Side-chain changes in a minibinder against an EF-hand domain-containing protein

The target is an EF-hand domain-containing protein from Caenogastropoda.

Target sequence: MGNTHLKAIKKKKQVKMSQDTQRTYFRAEFQSMGDVLGDGRLNKQEFTRLVSLLGLPDAATSAEVLWNKTAKQEGGKMRIEEYCDLMADPAVDSKTDMWRKLFAKFDTDGSGYASRQDVIEGLENIGIPVNDEMKAKIKAMDSDRDGRIYYGDFLKMQLLKK

Starting binder sequence: MSEEEEEDLATLIDALLRFTANLFEDAIEARDPESIRFFRKILRALRRMLRKIKRDTALVRRIRRMLDEQERRAA

All structures and effects on binding described here are a computer model's estimates, not measurements.

The first mutant is D8N+R18Y+S35N. In the starting binder, Asp8 forms a salt bridge with target Lys101, Arg18 rests on target Met98 and Trp99, and Ser35 grazes target Asn131 and Glu133. Predicted binding is greatly reduced, and no reliable complex emerges. Losing the salt bridge or Arg18's flexible chain could be responsible.

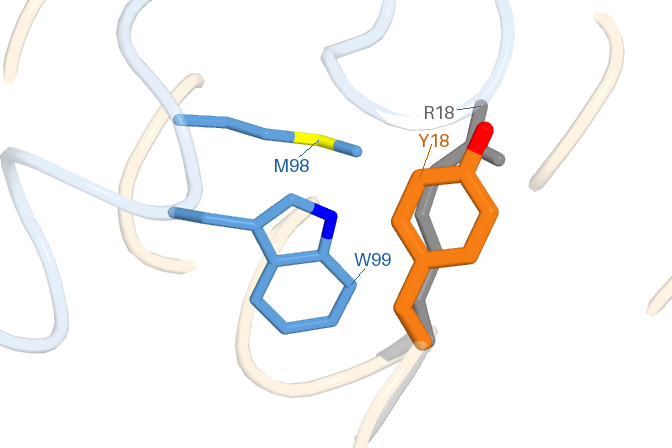
R18Y, overlaid on the earlier pose near target Met98 and Trp99, with the old side chain gray, the new one orange and target residues blue. Throughout, dashed lines are the polar contacts of just the one model drawn; the text goes by what most predictions agree on, which may be fewer bonds.

N22D+E25R+D26N also begins from the starting design. Asn22 hydrogen-bonds to target Gln158 and Lys161, Glu25 brushes that lysine, and Asp26 pairs with target Lys137 and Lys161. Computed binding drops sharply, leaving the binder's placement uncertain. The changes remove Asp26's charge and put an arginine near a target lysine, probably a poor match for this positive patch.

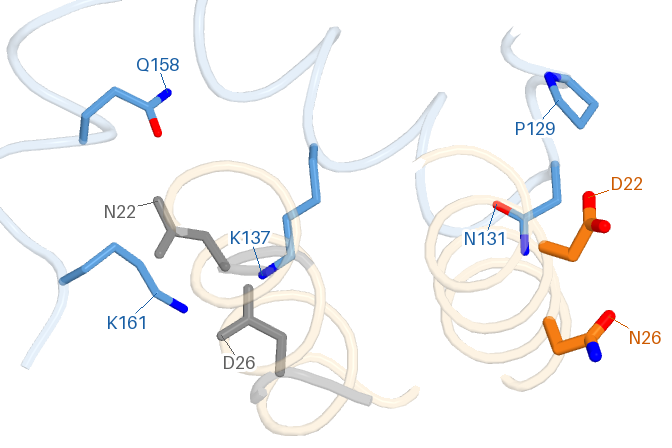
N22D and D26N on the earlier pose, near target Lys137, Gln158 and Lys161.

A15K+N22I replaces Ala15, which nestles against target Met98, Trp99 and Leu102, and the hydrogen-bonding Asn22. The pair is predicted to weaken binding severely, with no dependable pose. Lysine would bring charge into a hydrophobic site, and isoleucine's side chain cannot hydrogen-bond to target Gln158.

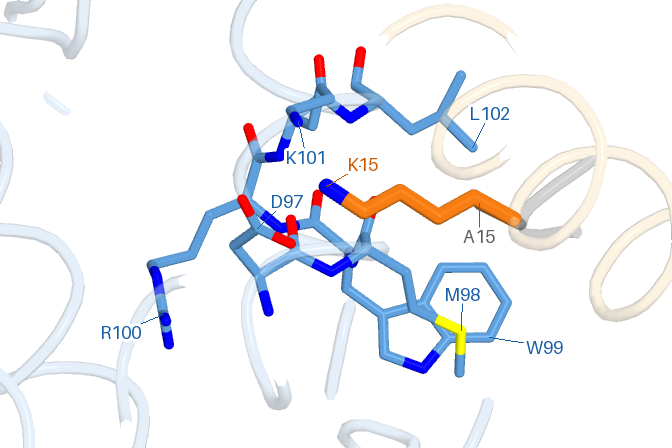
A15K on the earlier pose, beside target Met98, Trp99 and Leu102.

L16T+F19Y+I42F alters the binder's hydrophobic face. Leu16 touches target Leu102 and Ile128, Phe19 lies among target Trp99, Leu123, Met141 and Phe154, and Ile42 meets target Ile128 and Pro129. Predicted binding falls steeply, and the complex becomes uncertain. New hydroxyls in nonpolar surroundings, or added bulk at position 42, may explain this.

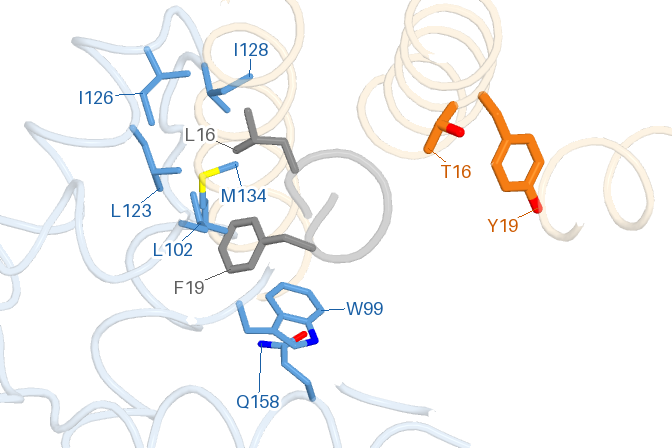
F19Y and L16T on the earlier pose, with target Trp99, Leu102, Leu123 and Ile128.

In D14H+L23I, Asp14 has no lasting contact with the target, while Leu23, on the same first helix, leans on target Met134 and Lys137. Predicted binding is improved, and this mutant becomes the running best. Ile23 keeps the same partners and His14 gains none, so the contacts do not explain the improvement.

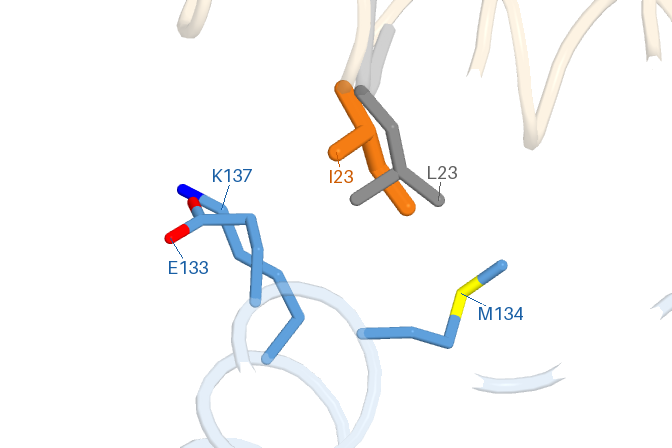
L23I beside target Glu133, Met134 and Lys137.

E7R+A45I changes binder residues that make no consistent target contact. Computed binding goes down. Arg7 forms a salt bridge with target Asp97 and a hydrogen bond to the backbone of target Ser94, but sits near the like-charged target Lys101. Binder Ile45 and Met49 reach target His5 and Leu6, respectively. Added contacts evidently need not help, and neither change can be singled out.

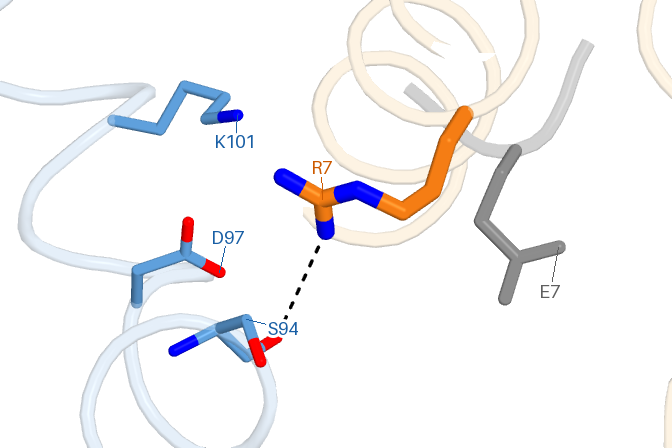
E7R near target Ser94, Asp97 and Lys101.

E7R+A15G+D32E combines the same arginine with changes at Ala15, in its hydrophobic site, and Asp32, a loop residue close to target Glu133. Predicted binding is essentially unchanged, and the running best stays. Arg7 again bonds to target Ser94, while Glu32 retains the like-charge pairing. Gly15 only skims its neighbors and binder Phe19 loses target Trp99, losses perhaps offset by new contacts near the target's N-terminus.

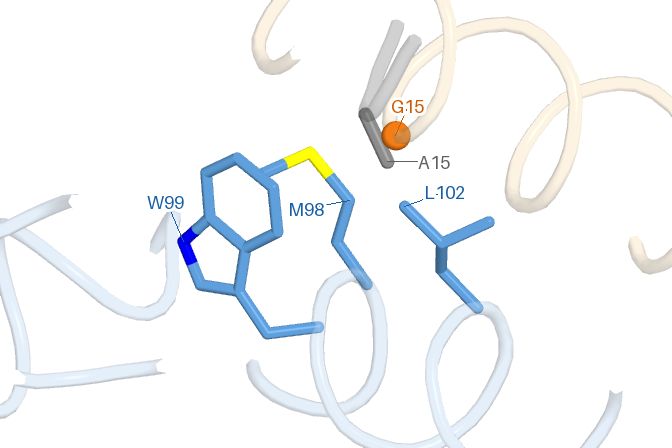
A15G facing target Met98, Trp99 and Leu102.

F19Q+N22Y+I23Y replaces Phe19 in the target's hydrophobic pocket, Asn22 at target Gln158, and Ile23 against target Met134 and Lys137. Computed binding goes far down, without a credible pose. Glutamine is probably too polar for the pocket, and the tyrosines may crowd its rim.

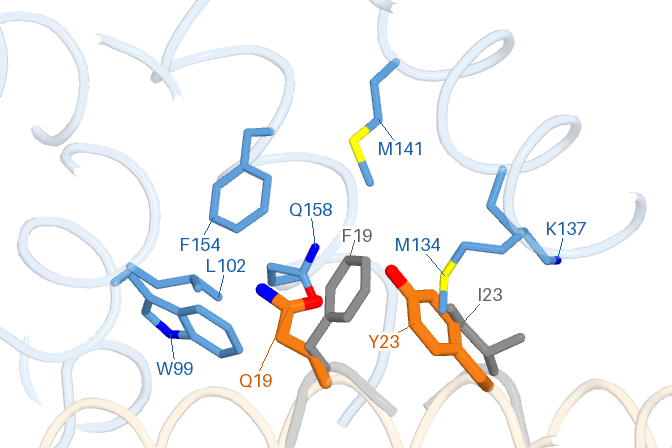
F19Q and I23Y on the earlier pose, with target Trp99, Met134, Lys137 and Phe154.

D8Y+N22F+S35A changes Asp8, paired with target Lys101, Asn22, bonded to target Gln158, and Ser35, barely in reach of target Asn131 and Glu133. The model predicts much weaker binding and cannot settle on a complex. The aromatic rings can reproduce neither the salt bridge nor the amide's hydrogen bond, a plausible cause.

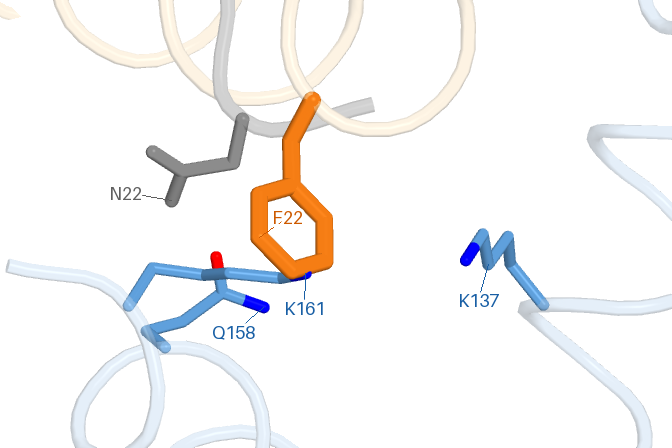
N22F on the earlier pose, near target Lys137, Gln158 and Lys161.

D8S+L12R+A15V alters the salt-bridging Asp8, the snugly placed Ala15, and Leu12, which contacts target Leu102 and Lys105. Predicted binding is heavily reduced, and no pose is trustworthy. Removing an acid while adding arginine likely suits the target's Lys101 and Lys105 poorly, and branched valine may fit badly at position 15.

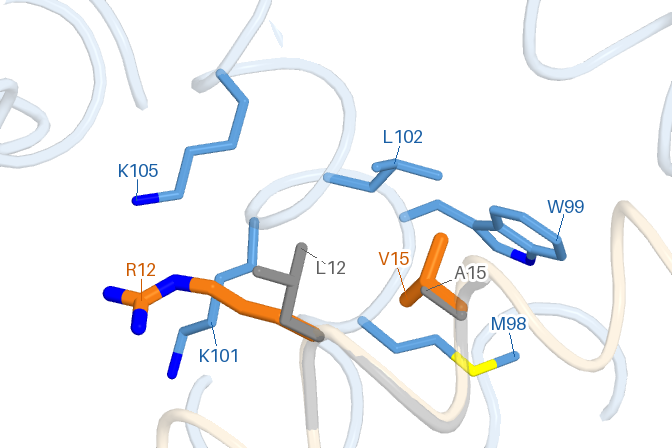
L12R and A15V on the earlier pose, with target Trp99, Lys101, Leu102 and Lys105.

D8N+A15E+F19L changes the partner of target Lys101 together with Ala15 and Phe19, which both touch target Trp99. Computed binding falls a long way, with the binder's position unresolved. Burying glutamate would be costly and the salt bridge is forfeited, so this says little about leucine at position 19.

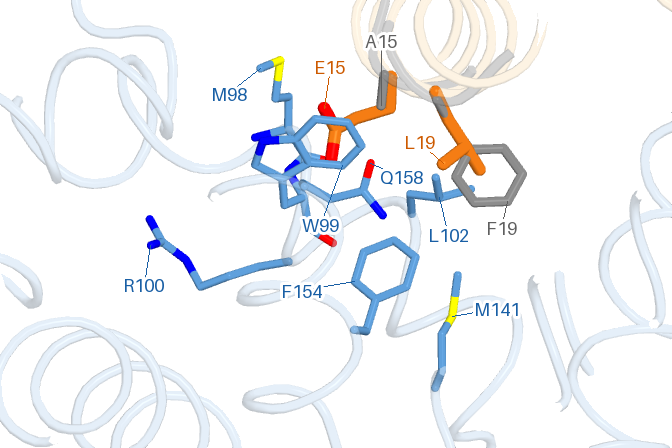
F19L and A15E on the earlier pose, with target Met98, Trp99, Leu102 and Phe154.

In L16E+I23V+F38I, Leu16 starts against target Leu102, Ile126 and Ile128, Ile23 against target Met134 and Lys137, and Phe38 along the target's Pro129–Asn131 loop. The combination is predicted to weaken binding greatly and yields no reliable structure. A carboxylate among aliphatic side chains is the likeliest problem, though the other changes also shrink the packing surface.

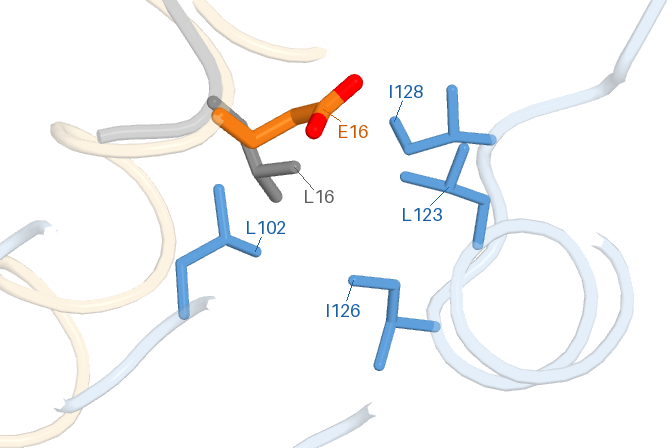
L16E on the earlier pose, among target Leu102, Leu123, Ile126 and Ile128.

A15I+N22V+F38Q replaces Ala15 beside target Trp99, Asn22 at target Gln158, and Phe38 on the target loop. Predicted binding is again far lower, with no dependable placement. Crowding at position 15, the missing hydrogen bond and the loss of the ring could each contribute.

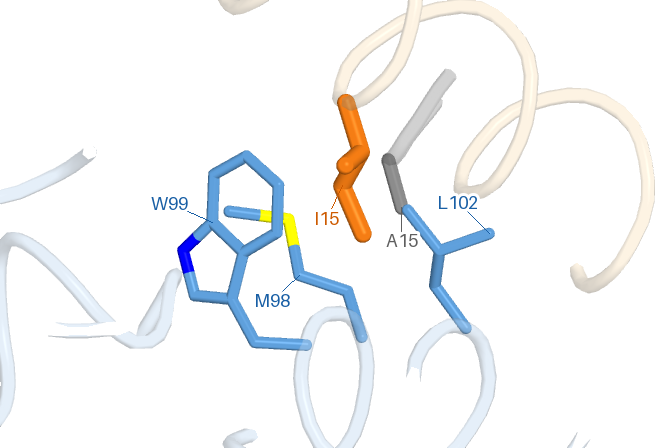
A15I on the earlier pose, against target Met98, Trp99 and Leu102.

A15Q+I23F+D26H changes Ala15 in its hydrophobic site, Ile23 on target Met134, and Asp26, which pairs with target Lys137 and Lys161. Computed binding declines steeply, and the complex is uncertain. Larger side chains at 15 and 23 may hold the helix away from the target, while histidine gives up the negative charge.

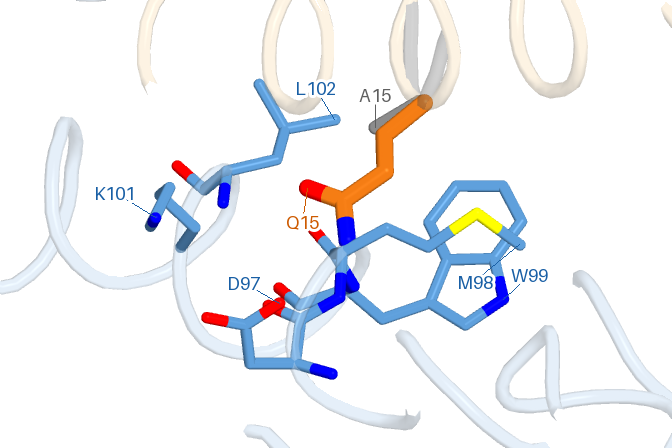
A15Q on the earlier pose, near target Met98, Trp99 and Leu102.

A15L+L46V enlarges Ala15, next to target Met98, Trp99 and Leu102, and shortens Leu46, which touches target Ile128 from the binder's second helix. Predicted binding is reduced. Leu15 keeps alanine's partners, but the binder shifts, Val46 hardly reaches Ile128, and the Asp8 salt bridge and Leu12's contact with target Leu102 disappear. The site seems to accept leucine only by displacing the helix, although L46V may share responsibility.

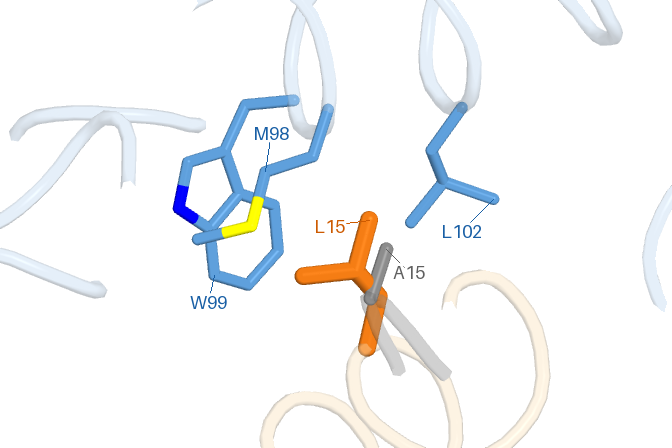
A15L against target Met98, Trp99 and Leu102.

L16M+D26E+F39Y makes conservative changes to Leu16, on target Leu102, Ile126 and Ile128, to Asp26, between target Lys137 and Lys161, and to Phe39, on target Glu133 and Met134. Computed binding goes down sharply. Met16 trades Leu102 for target Ile9, Glu26 loses Lys161, and Tyr39 loses Glu133. Binder Ile42 and Leu46 also leave target Ile128, suggesting that even similar side chains can loosen the central packing.

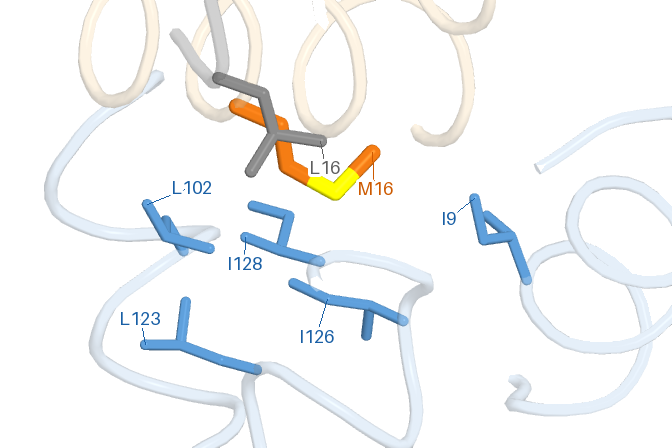
L16M with target Ile9, Leu102, Ile126 and Ile128.

F19M+F38E+R62H changes Phe19 in the pocket, Phe38 on the target's Pro129–Asn131 loop, and Arg62, a third-helix residue without steady target contact. Predicted binding is improved, making this the running best. Met19 keeps target Trp99, Leu123 and Phe154, loses Met134 and Met141, and adds Gln158. Glu38 touches only target Asn131, and His62 makes no lasting contact. Binder His14, Phe24 and Met49 gain target Met98, Glu133 and Ile126, respectively, while Asp26 loses its bridge to target Lys137 and Phe39 loses its partners. Flexible methionine may let the binder settle differently, but no change is tested alone.

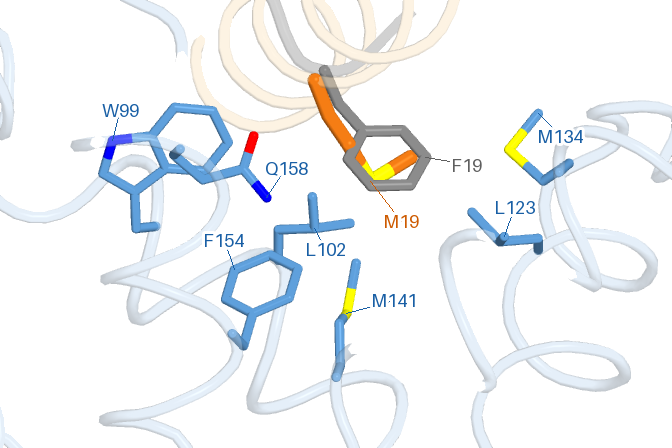
F19M among target Trp99, Leu123, Met141, Phe154 and Gln158.

L16F+I23E+L46F replaces Leu16 and Leu46, which both contact target Ile128, and Ile23, which lies on target Met134 and Lys137. Much weaker binding is predicted, with no convincing pose. The rings probably overfill the space around Ile128, and glutamate sacrifices nonpolar contact with Met134.

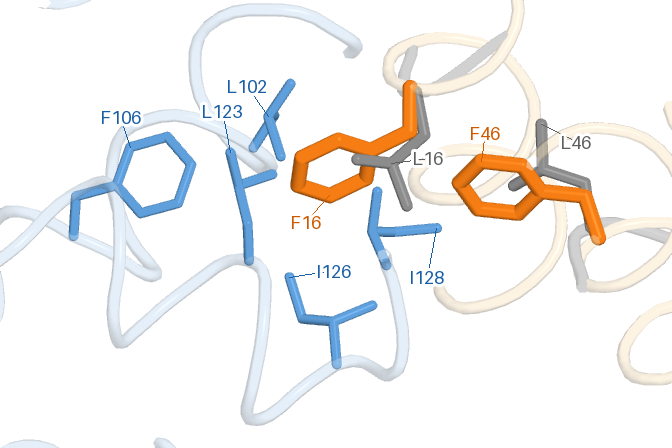
L16F and L46F on the earlier pose, with target Leu102, Ile126 and Ile128.

E7R+E38F+A74V restores phenylalanine in place of Glu38, which touches only target Asn131, and changes Glu7 and Ala74, neither steadily in contact. Computed binding goes up, and the mutant becomes the running best. Phe38 covers target Pro129, Val130, Asn131 and Met134. Binder Phe24 and Ile42 also gain Met134, and Lys41 gains Pro129, while Met19 leaves target Gln158. Since Arg7 and Val74 make no stable contact, the restored ring is the likeliest contributor, though this is an inference.

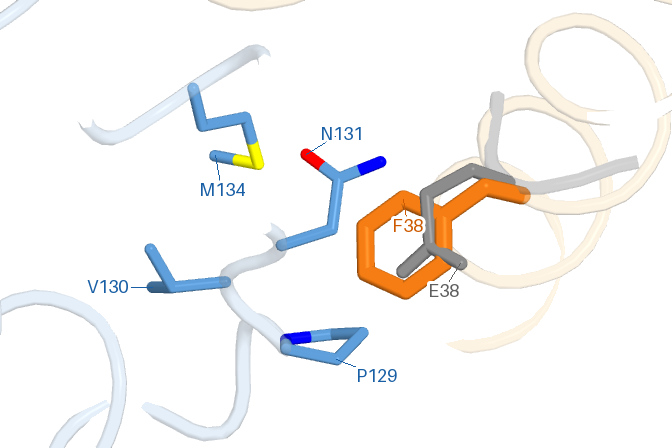
E38F against target Pro129, Val130, Asn131 and Met134.

This mutant is the best design overall. It carries E7R+D14H+F19M+L23I+R62H+A74V relative to the start, its predicted binding is greatly improved, and its interface is modelled with confidence.

Final binder sequence: MSEEEERDLATLIHALLRMTANIFEDAIEARDPESIRFFRKILRALRRMLRKIKRDTALVRHIRRMLDEQERRVA

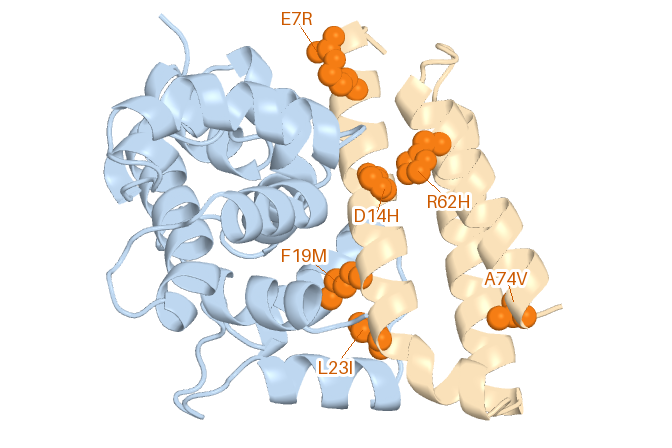
The whole final complex, with the target pale blue, the binder pale orange and side chains that differ from the start as orange spheres.

For this target, the predictions favor a closely fitted hydrophobic face on the binder's first helix. It has leucines at 12 and 16 against target Leu102, Ile126 and Ile128, a small residue at 15 beside target Trp99, methionine or phenylalanine at 19 in the pocket lined by target Trp99, Leu123 and Phe154, and isoleucine or leucine at 23 on target Met134. From the second helix, Phe38, Ile42 and Leu46 cover the target's Ile128–Asn131 loop. At the edges, the favored designs keep Asp8 for target Lys101, Asn22 for target Gln158, and Asp26, although its salt bridges do not persist.

The predictions argue against charged or polar side chains in the hydrophobic center, anything larger than alanine at 15, aromatic rings at 16, 22 or 23, and removing the acid that faces target Lys101. Because every mutant combines changes, these preferences are patterns across mutants rather than isolated effects.